# Side-chain changes in a minibinder against a Vibrio Mor family protein

The starting design was a 64-residue helical minibinder, modelled with its second and third helices against a Mor transcription activator family protein from Vibrio. All structures and outcomes described here were computational predictions, and none came from experiment.

Target sequence: MKTSNITQTSILDNLDTTIMPKQVQELIELLGVNEAYEFICQFGGQVKYIAKSPQRTSLKTVIKPENLAVLCAHFGGITLEVPKREHFDRQIRNLQIKQASVDGASRSELALKYNLSIRQIGNIKNK

Starting binder: MNFAKMSLEELRIVFRPLFAELEELLRRGDYKEQRKTMLRFYRAAKRAGRLKEFKKVAAEFYAE

The two are predicted to dock like this:
């Protein structure tokens, strides 16, 4: 069953953001978790100049006008090293594995689907 | 002061000078003070339940 996108908003609301780097936490505070994730998915690991005003940036295709205004108000005129997406992806993966296990997926099925060892699947389930 | 009880127009009167000040700080290159001031007001608006209005005024300011 391929249902990973159905619960994305719900999964993002369930992340433990307090263990993420402060840069990531700041982006989540300014953009909300959904738009922070989209921004980091698109630009993570890159160096990105943040325009001084929202009208001068292509970020409007990723970020709602209200959040873009505050991002520019906060970071405008500087070059931002955008955090990598692994801080989200690892937690999302682990939550998906836990849910699929509750729904009856075997450790072997999960190991294959997520390219992890059976031992790693067991460790995730027991956390 | 008490953002929770202000009308949208009162919030415009308070927040528009803030965004003008942030723009001036940015023009001077005072990024440390600009970010500190931005976060202080952002968080105050959030605590008061007025973050939506804060962001609305920001968007209006920069659209001009």
């Amino acid at each position: 069953m391929k249902t990973s996108n159905i619960t994305q908003t719900s999964i993002l609301d369930n992340l433990d953001t307090t263990i993420m780097p402060k840069q990531v936490q700041e982006l989540i505070e300014l953009l909300g978790v959904n738009e922070a994730y989209e921004f980091i998915c698109q630009f993570g690991g890159q160096v990105k100049y943040i325009a001084k005003s929202p009208q001068r940036t292509s970020l409007k295709t990723v970020i709602k006008p209200e959040n873009l205004a505050v991002l520019c108000a906060h970071f405008g005129g500087i070059t931002l090293e955008v955090p990598k997406r692994e801080h989200f992806d690892r937690q999302i993966r682990n939550l998906q594995i836990k849910q699929a296990s509750v729904d009856g997926a075997s450790r072997s099925e999960l190991a294959l689907k997520y390219n992890l060892s059976i031992r790693q699947i067991g460790n995730i389930k027991n956390k | 002061m008490n953002f929770a009880k202000m009308s949208l127009e009162e919030l415009r009167i308070v927040f528009r000078p803030l965004f003008a000040e942030l723009e001036e700080l940015l023009r001077r290159g005072d990024y440390k003070e600009q970010r500190k001031t931005m976060l202080r007001f952002y968080r105050a608006a959030k605590r008061a339940g007025r973050l939506k209005e804060f962001k609305k005024v920001a968007a209006e300011f920069y659209a001009e």

The binder's second helix ran from target Ile78, past Ala73 and His74, to Glu29. Its third helix lay against target Glu66, Asn67 and Val70 and reached the loop containing Pro54, while its first helix touched target Lys52 and Gly76. Every change below was made in the binder.

## 1. p.Gln34Glu and p.Arg35Ile

Together, p.Gln34Glu and p.Arg35Ile yielded a looser predicted binder than the starting design. In the second helix, Gln34 had hydrogen-bonded to the backbone of target Ala73, and Arg35 had rested against target His74 and Phe75. The variant could not be placed reliably. Glutamate lacks glutamine's hydrogen-bond donor and isoleucine lacks arginine's reach, so either change could have been responsible.

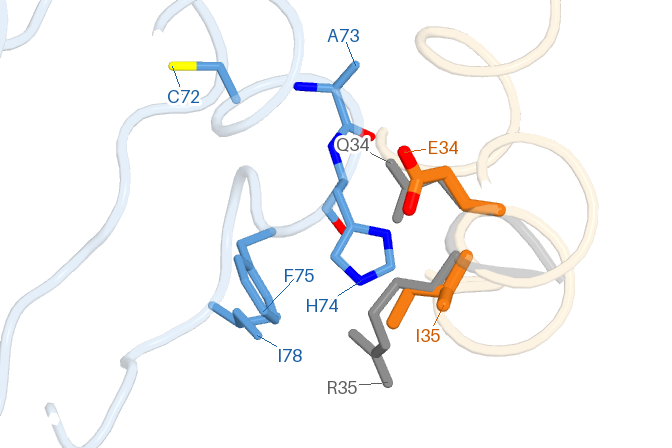
p.Gln34Glu and p.Arg35Ile overlaid on the earlier pose near target Ala73, His74 and Phe75, with old side chains gray, new ones orange and target residues blue. These views use one predicted model apiece and draw its polar contacts as dashes; the description keeps to bonds found in a majority of the models.

## 2. p.Glu21Ser

The change p.Glu21Ser tended to leave predicted binding alone. Neither side chain at this first-helix position made lasting contact with the target, and Glu21 was retained.

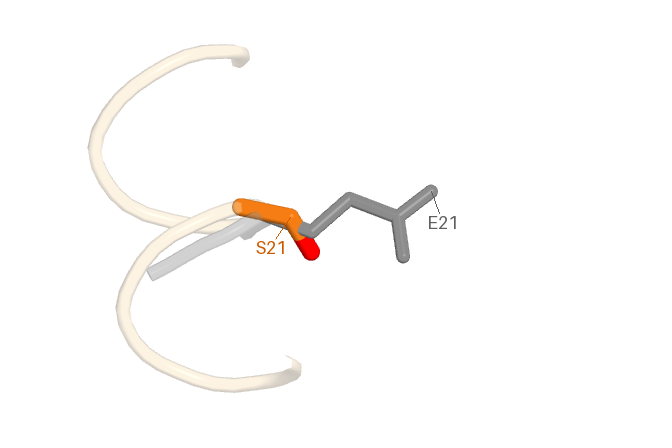
p.Glu21Ser, with no target residue near enough to draw.

## 3. p.Leu26Thr

Introducing p.Leu26Thr rendered the binder more potent in the prediction, making it the running best. From the first helix, Leu26 had touched target Lys52 and Gly76, whereas threonine here touched only Lys52. A smaller, more polar residue may have suited these loops, although the contacts did not explain the gain.

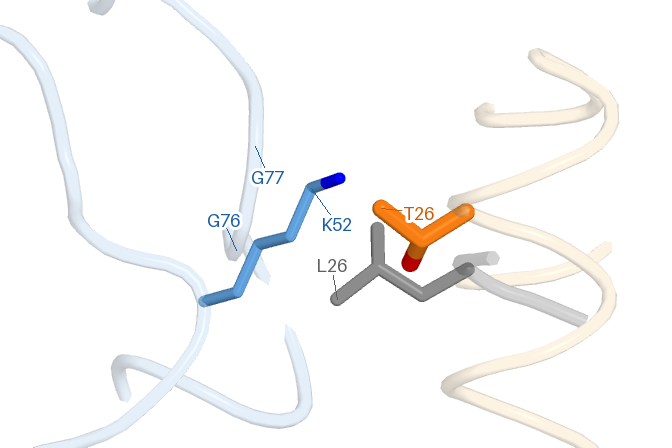
p.Leu26Thr beside target Lys52, Gly76 and Gly77.

## 4. p.Arg43Glu

The p.Arg43Glu variant's predicted affinity sank below the running best. Arg43, in the second helix, had formed a salt bridge with target Glu29. No dependable pose emerged with glutamate, plausibly because like charges replaced an attractive pair.

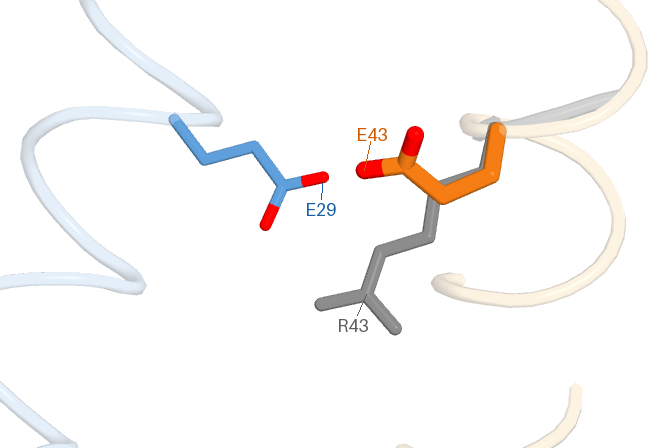
p.Arg43Glu overlaid on the earlier pose beside target Glu29.

## 5. p.Tyr62Arg

With p.Tyr62Arg, modelled binding deteriorated sharply. Near the end of the third helix, Tyr62 had lain against target Ser53, Pro54 and Ala73. The arginine variant had no reliable placement, suggesting that a flexible, charged chain could not replace a flat ring on this largely nonpolar patch.

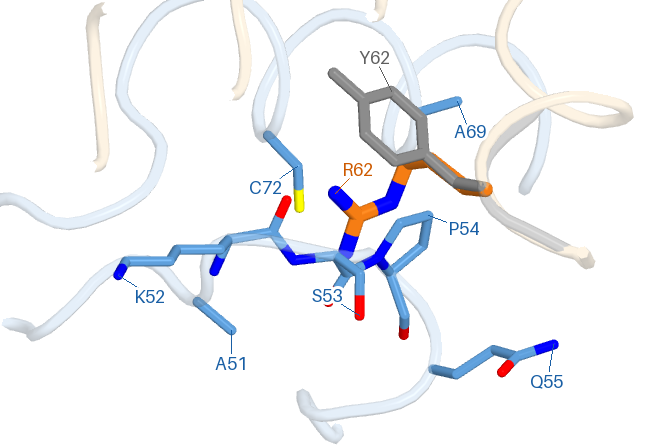
p.Tyr62Arg overlaid on the earlier pose near target Ser53, Pro54 and Ala69.

## 6. p.Arg43Asn

For p.Arg43Asn, the computed verdict was detrimental. Short, neutral asparagine could not reproduce the salt bridge to target Glu29, and the pose was again uncertain. Taken with design 4, this suggested that the position needed arginine's charge or reach, beyond merely avoiding repulsion.

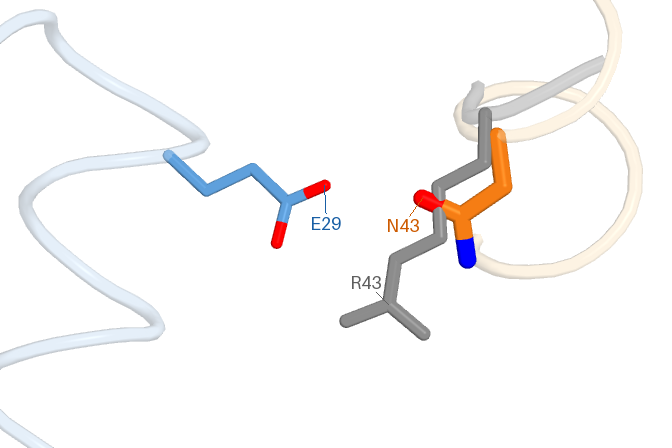
p.Arg43Asn beside target Glu29.

## 7. p.Leu39Met

Applying p.Leu39Met yielded a much tighter predicted binder, which became the running best. Both side chains at this second-helix position met target His74. Elsewhere, binder Lys55 gained a hydrogen bond to the backbone of target Leu30, and binder Ala59 reached target Glu66. Flexible, unbranched methionine may have let the helices settle more closely.

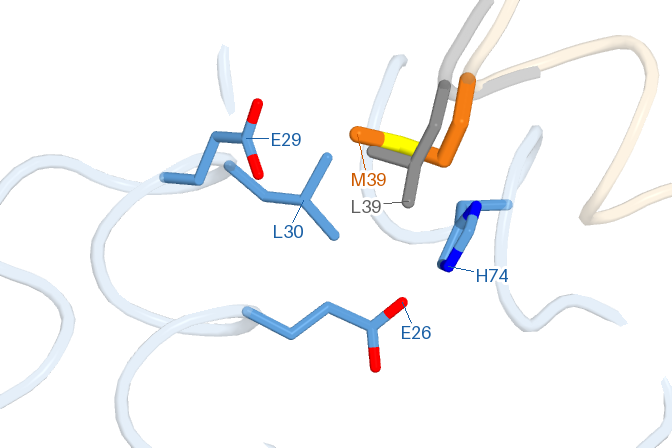
p.Leu39Met among target Glu26, Glu29, Leu30 and His74.

## 8. p.Thr26Val

The next change, p.Thr26Val, tended to worsen predicted binding. In the running best, Thr26 touched target Lys52 and Gly76, while valine kept only Lys52. Valine resembles threonine in shape but lacks its hydroxyl. Since leucine also fared worse, polarity seemed to matter, though no hydrogen bond to the target was seen.

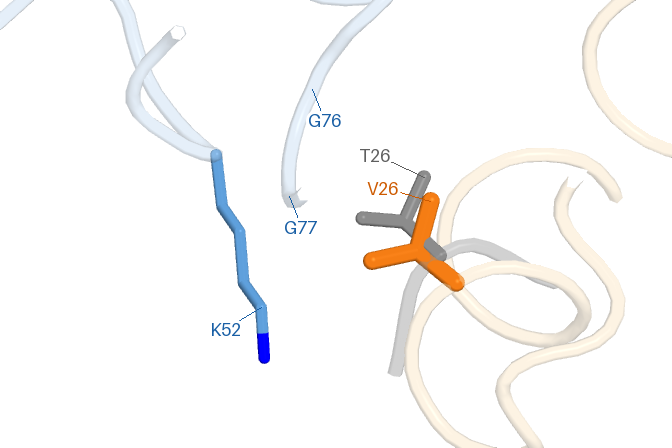
p.Thr26Val beside target Lys52, Gly76 and Gly77.

## 9. p.Met38Ser and p.Lys46Arg

Combining p.Met38Ser and p.Lys46Arg, both in the second helix, rendered the binder more potent in the model, and both were carried forward. Met38 had spread over target Val70, Ala73 and His74, whereas serine touched only His74 and hydrogen-bonded to it. Lys46 had only grazed target Glu29, but arginine formed a salt bridge there. Binder Met39 and Arg43 gained packing against target Glu26 and Glu29, respectively, while binder Lys55 lost its bond to target Leu30. Either new polar interaction could have contributed.

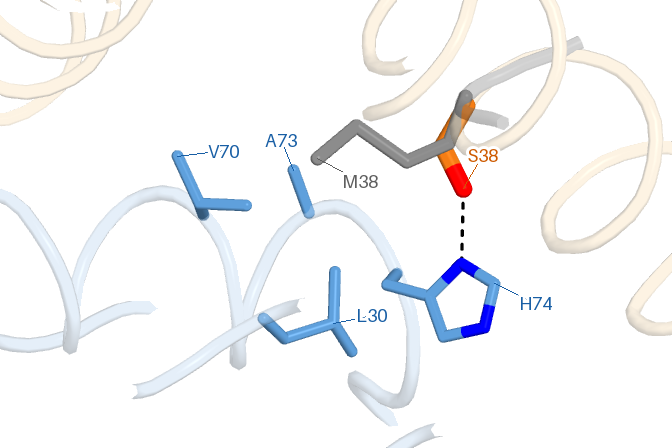
p.Met38Ser among target Leu30, Val70, Ala73 and His74.

## 10. p.Arg46Tyr

The p.Arg46Tyr variant's expected affinity fell below the running best. Tyrosine made no stable contact, so the salt bridge to target Glu29 disappeared, the likeliest cause. Binder Tyr42 also left target Val70, although binder Lys55 regained its bond to target Leu30.

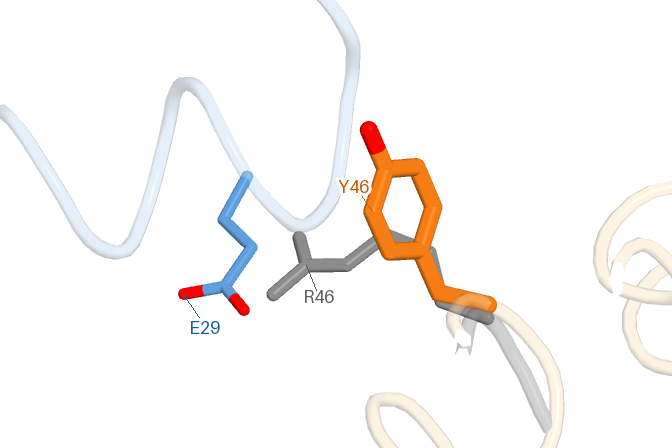
p.Arg46Tyr beside target Glu29.

## 11. p.Lys52Ala

With p.Lys52Ala, predicted binding held steady. The binder's own Lys52, in the third helix, had no persistent target contact, and neither did alanine. Binder Arg43 lost some packing against target Glu29 at no evident cost. The change was not kept.

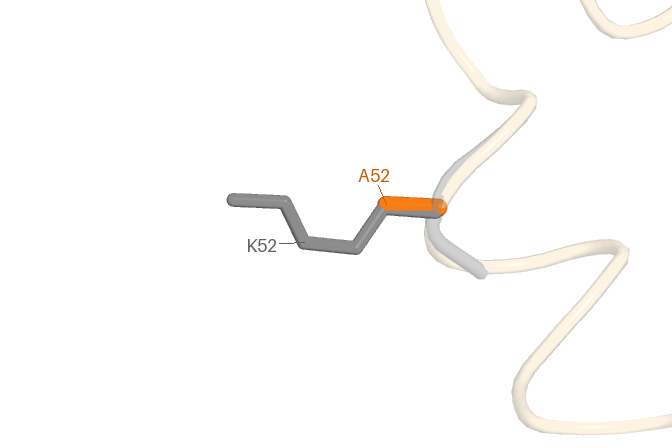
p.Lys52Ala, with no target residue within drawing range.

## 12. p.Lys55Asn

The computed verdict on p.Lys55Asn was strongly detrimental. From the third helix, Lys55 had stretched along target Glu66 and Val70 and hydrogen-bonded to target Asn67. The variant found no trustworthy pose, probably because asparagine lacked the length and positive charge suited to this acidic neighbourhood.

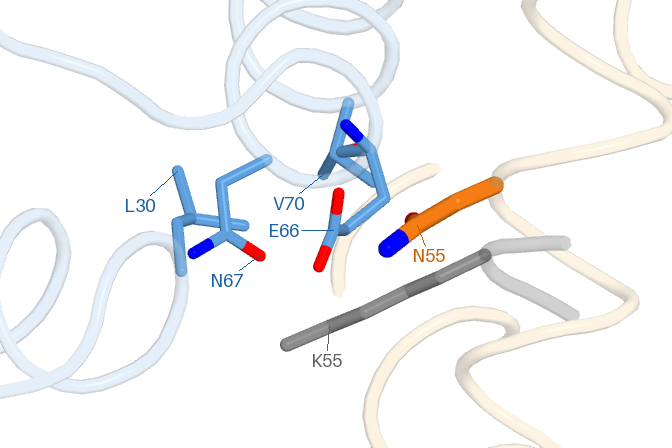
p.Lys55Asn among target Leu30, Glu66, Asn67 and Val70.

## 13. p.Ser38Phe and p.Tyr62Leu

Applied together, p.Ser38Phe and p.Tyr62Leu yielded a far looser predicted binder. Phe38 covered target Val70, Ala73 and His74 but forfeited serine's hydrogen bond. Leu62 kept target Pro54, Ala69 and Ala73 and added Cys72, but lost Ser53 and the backbone hydrogen bond to Gln55. Binder Thr26 and Tyr31 also lost contact with target Lys52 and Gly77, respectively. Added bulk at 38, the missing ring at 62, or both may have shifted the binder.

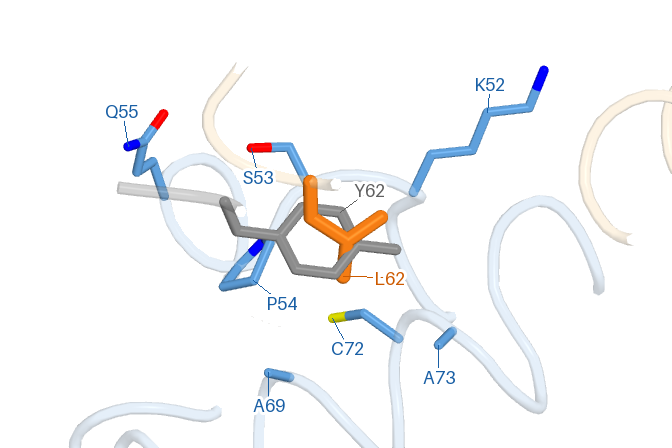
p.Tyr62Leu near target Ser53, Pro54, Gln55, Ala69, Cys72 and Ala73.

## 14. p.Met39His and p.Arg46Gln

The pair p.Met39His and p.Arg46Gln tended to weaken modelled binding. Met39 had nestled against target Glu26, Leu30 and His74, whereas histidine only brushed Glu26, Glu29 and His74. Gln46 lost the salt bridge to target Glu29, and binder Tyr42 and Arg43 lost packing. New contacts from binder Thr26, Lys55 and Ala58 evidently did not compensate, but the two changes' effects could not be separated.

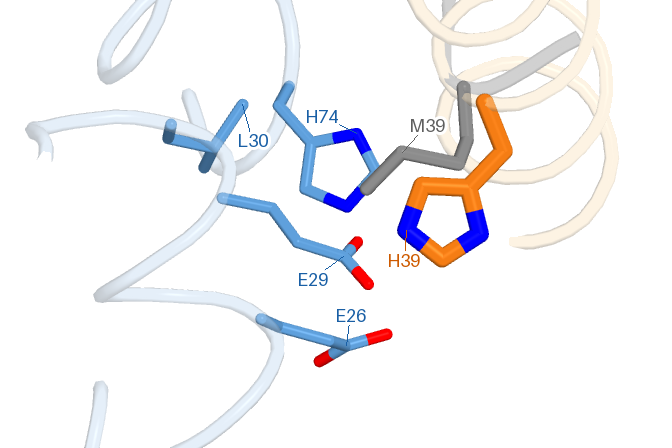
p.Met39His among target Glu26, Glu29, Leu30 and His74.

## 15. p.Tyr42Leu

Introducing p.Tyr42Leu rendered the binder more potent in the prediction, and it became the running best. In the second helix, leucine still met target Glu29 and Leu30, but gave up tyrosine's contact with Val70 and its hydrogen bond to the Glu29 backbone. Binder Thr26, Lys55 and Ala58 gained contacts with target Gly76, Leu30 and Ala69, respectively. The smaller side chain may have fitted more easily, but those same gains had appeared in design 14 and could not alone explain the result.

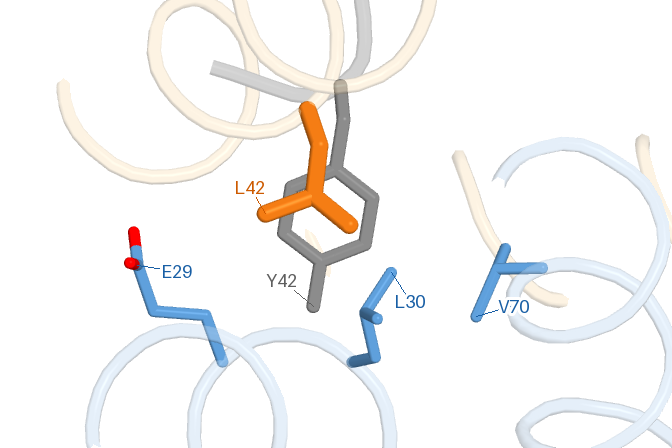
p.Tyr42Leu beside target Glu29, Leu30 and Val70.

## 16. p.Tyr31His

The p.Tyr31His variant's predicted affinity stayed about level with the running best. Early in the second helix, histidine preserved the packing against target Gly77 and Ile78 but lost the hydrogen bond to the Gly77 backbone, suggesting that ring contact sufficed. Tyr31 was retained.

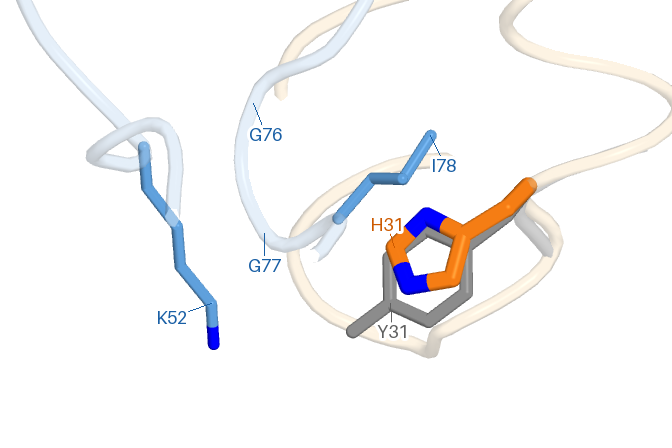
p.Tyr31His near target Gly76, Gly77 and Ile78.

## The best design and the target's preferences

Design 15 was best overall, carrying p.Leu26Thr, p.Met38Ser, p.Leu39Met, p.Tyr42Leu and p.Lys46Arg. Its interface was modelled confidently, and its predicted binding far exceeded that of the starting design.

Final binder: MNFAKMSLEELRIVFRPLFAELEELTRRGDYKEQRKTSMRFLRAARRAGRLKEFKKVAAEFYAE

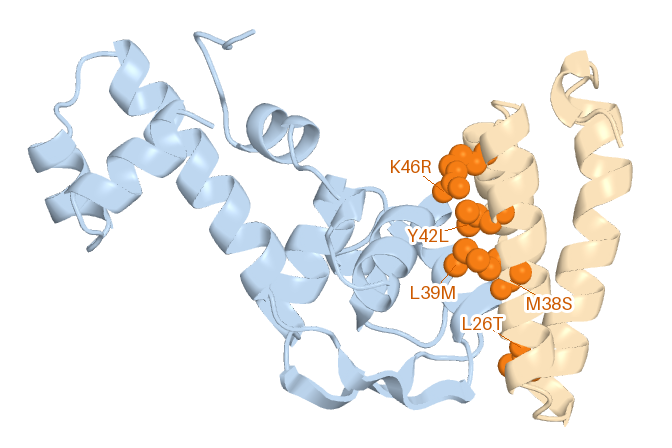
The final complex, with the target pale blue, the binder pale orange and side chains differing from the start as orange spheres.

The predictions favored long, positively charged binder side chains facing the target's acidic residues: Arg43 and Arg46 at Glu29, and Lys55 beside Glu66 and Asn67. They also favored aromatic Tyr62 against target Pro54, flexible Met39 at target His74, compact Leu42 at target Leu30, and small, polar Thr26 near target Lys52. Binder Ser38, Gln34 and Arg35 engaged the target around His74, though each was tested only in a paired change. Binder position 31 accepted either ring tried, and positions 21 and 52 tolerated smaller residues.

The predictions argued against removing the positive charge at binder positions 43, 46 or 55, placing arginine at 62, or using the nonpolar leucine or valine at 26. Extra bulk at 38 was also suspect, although it was never isolated.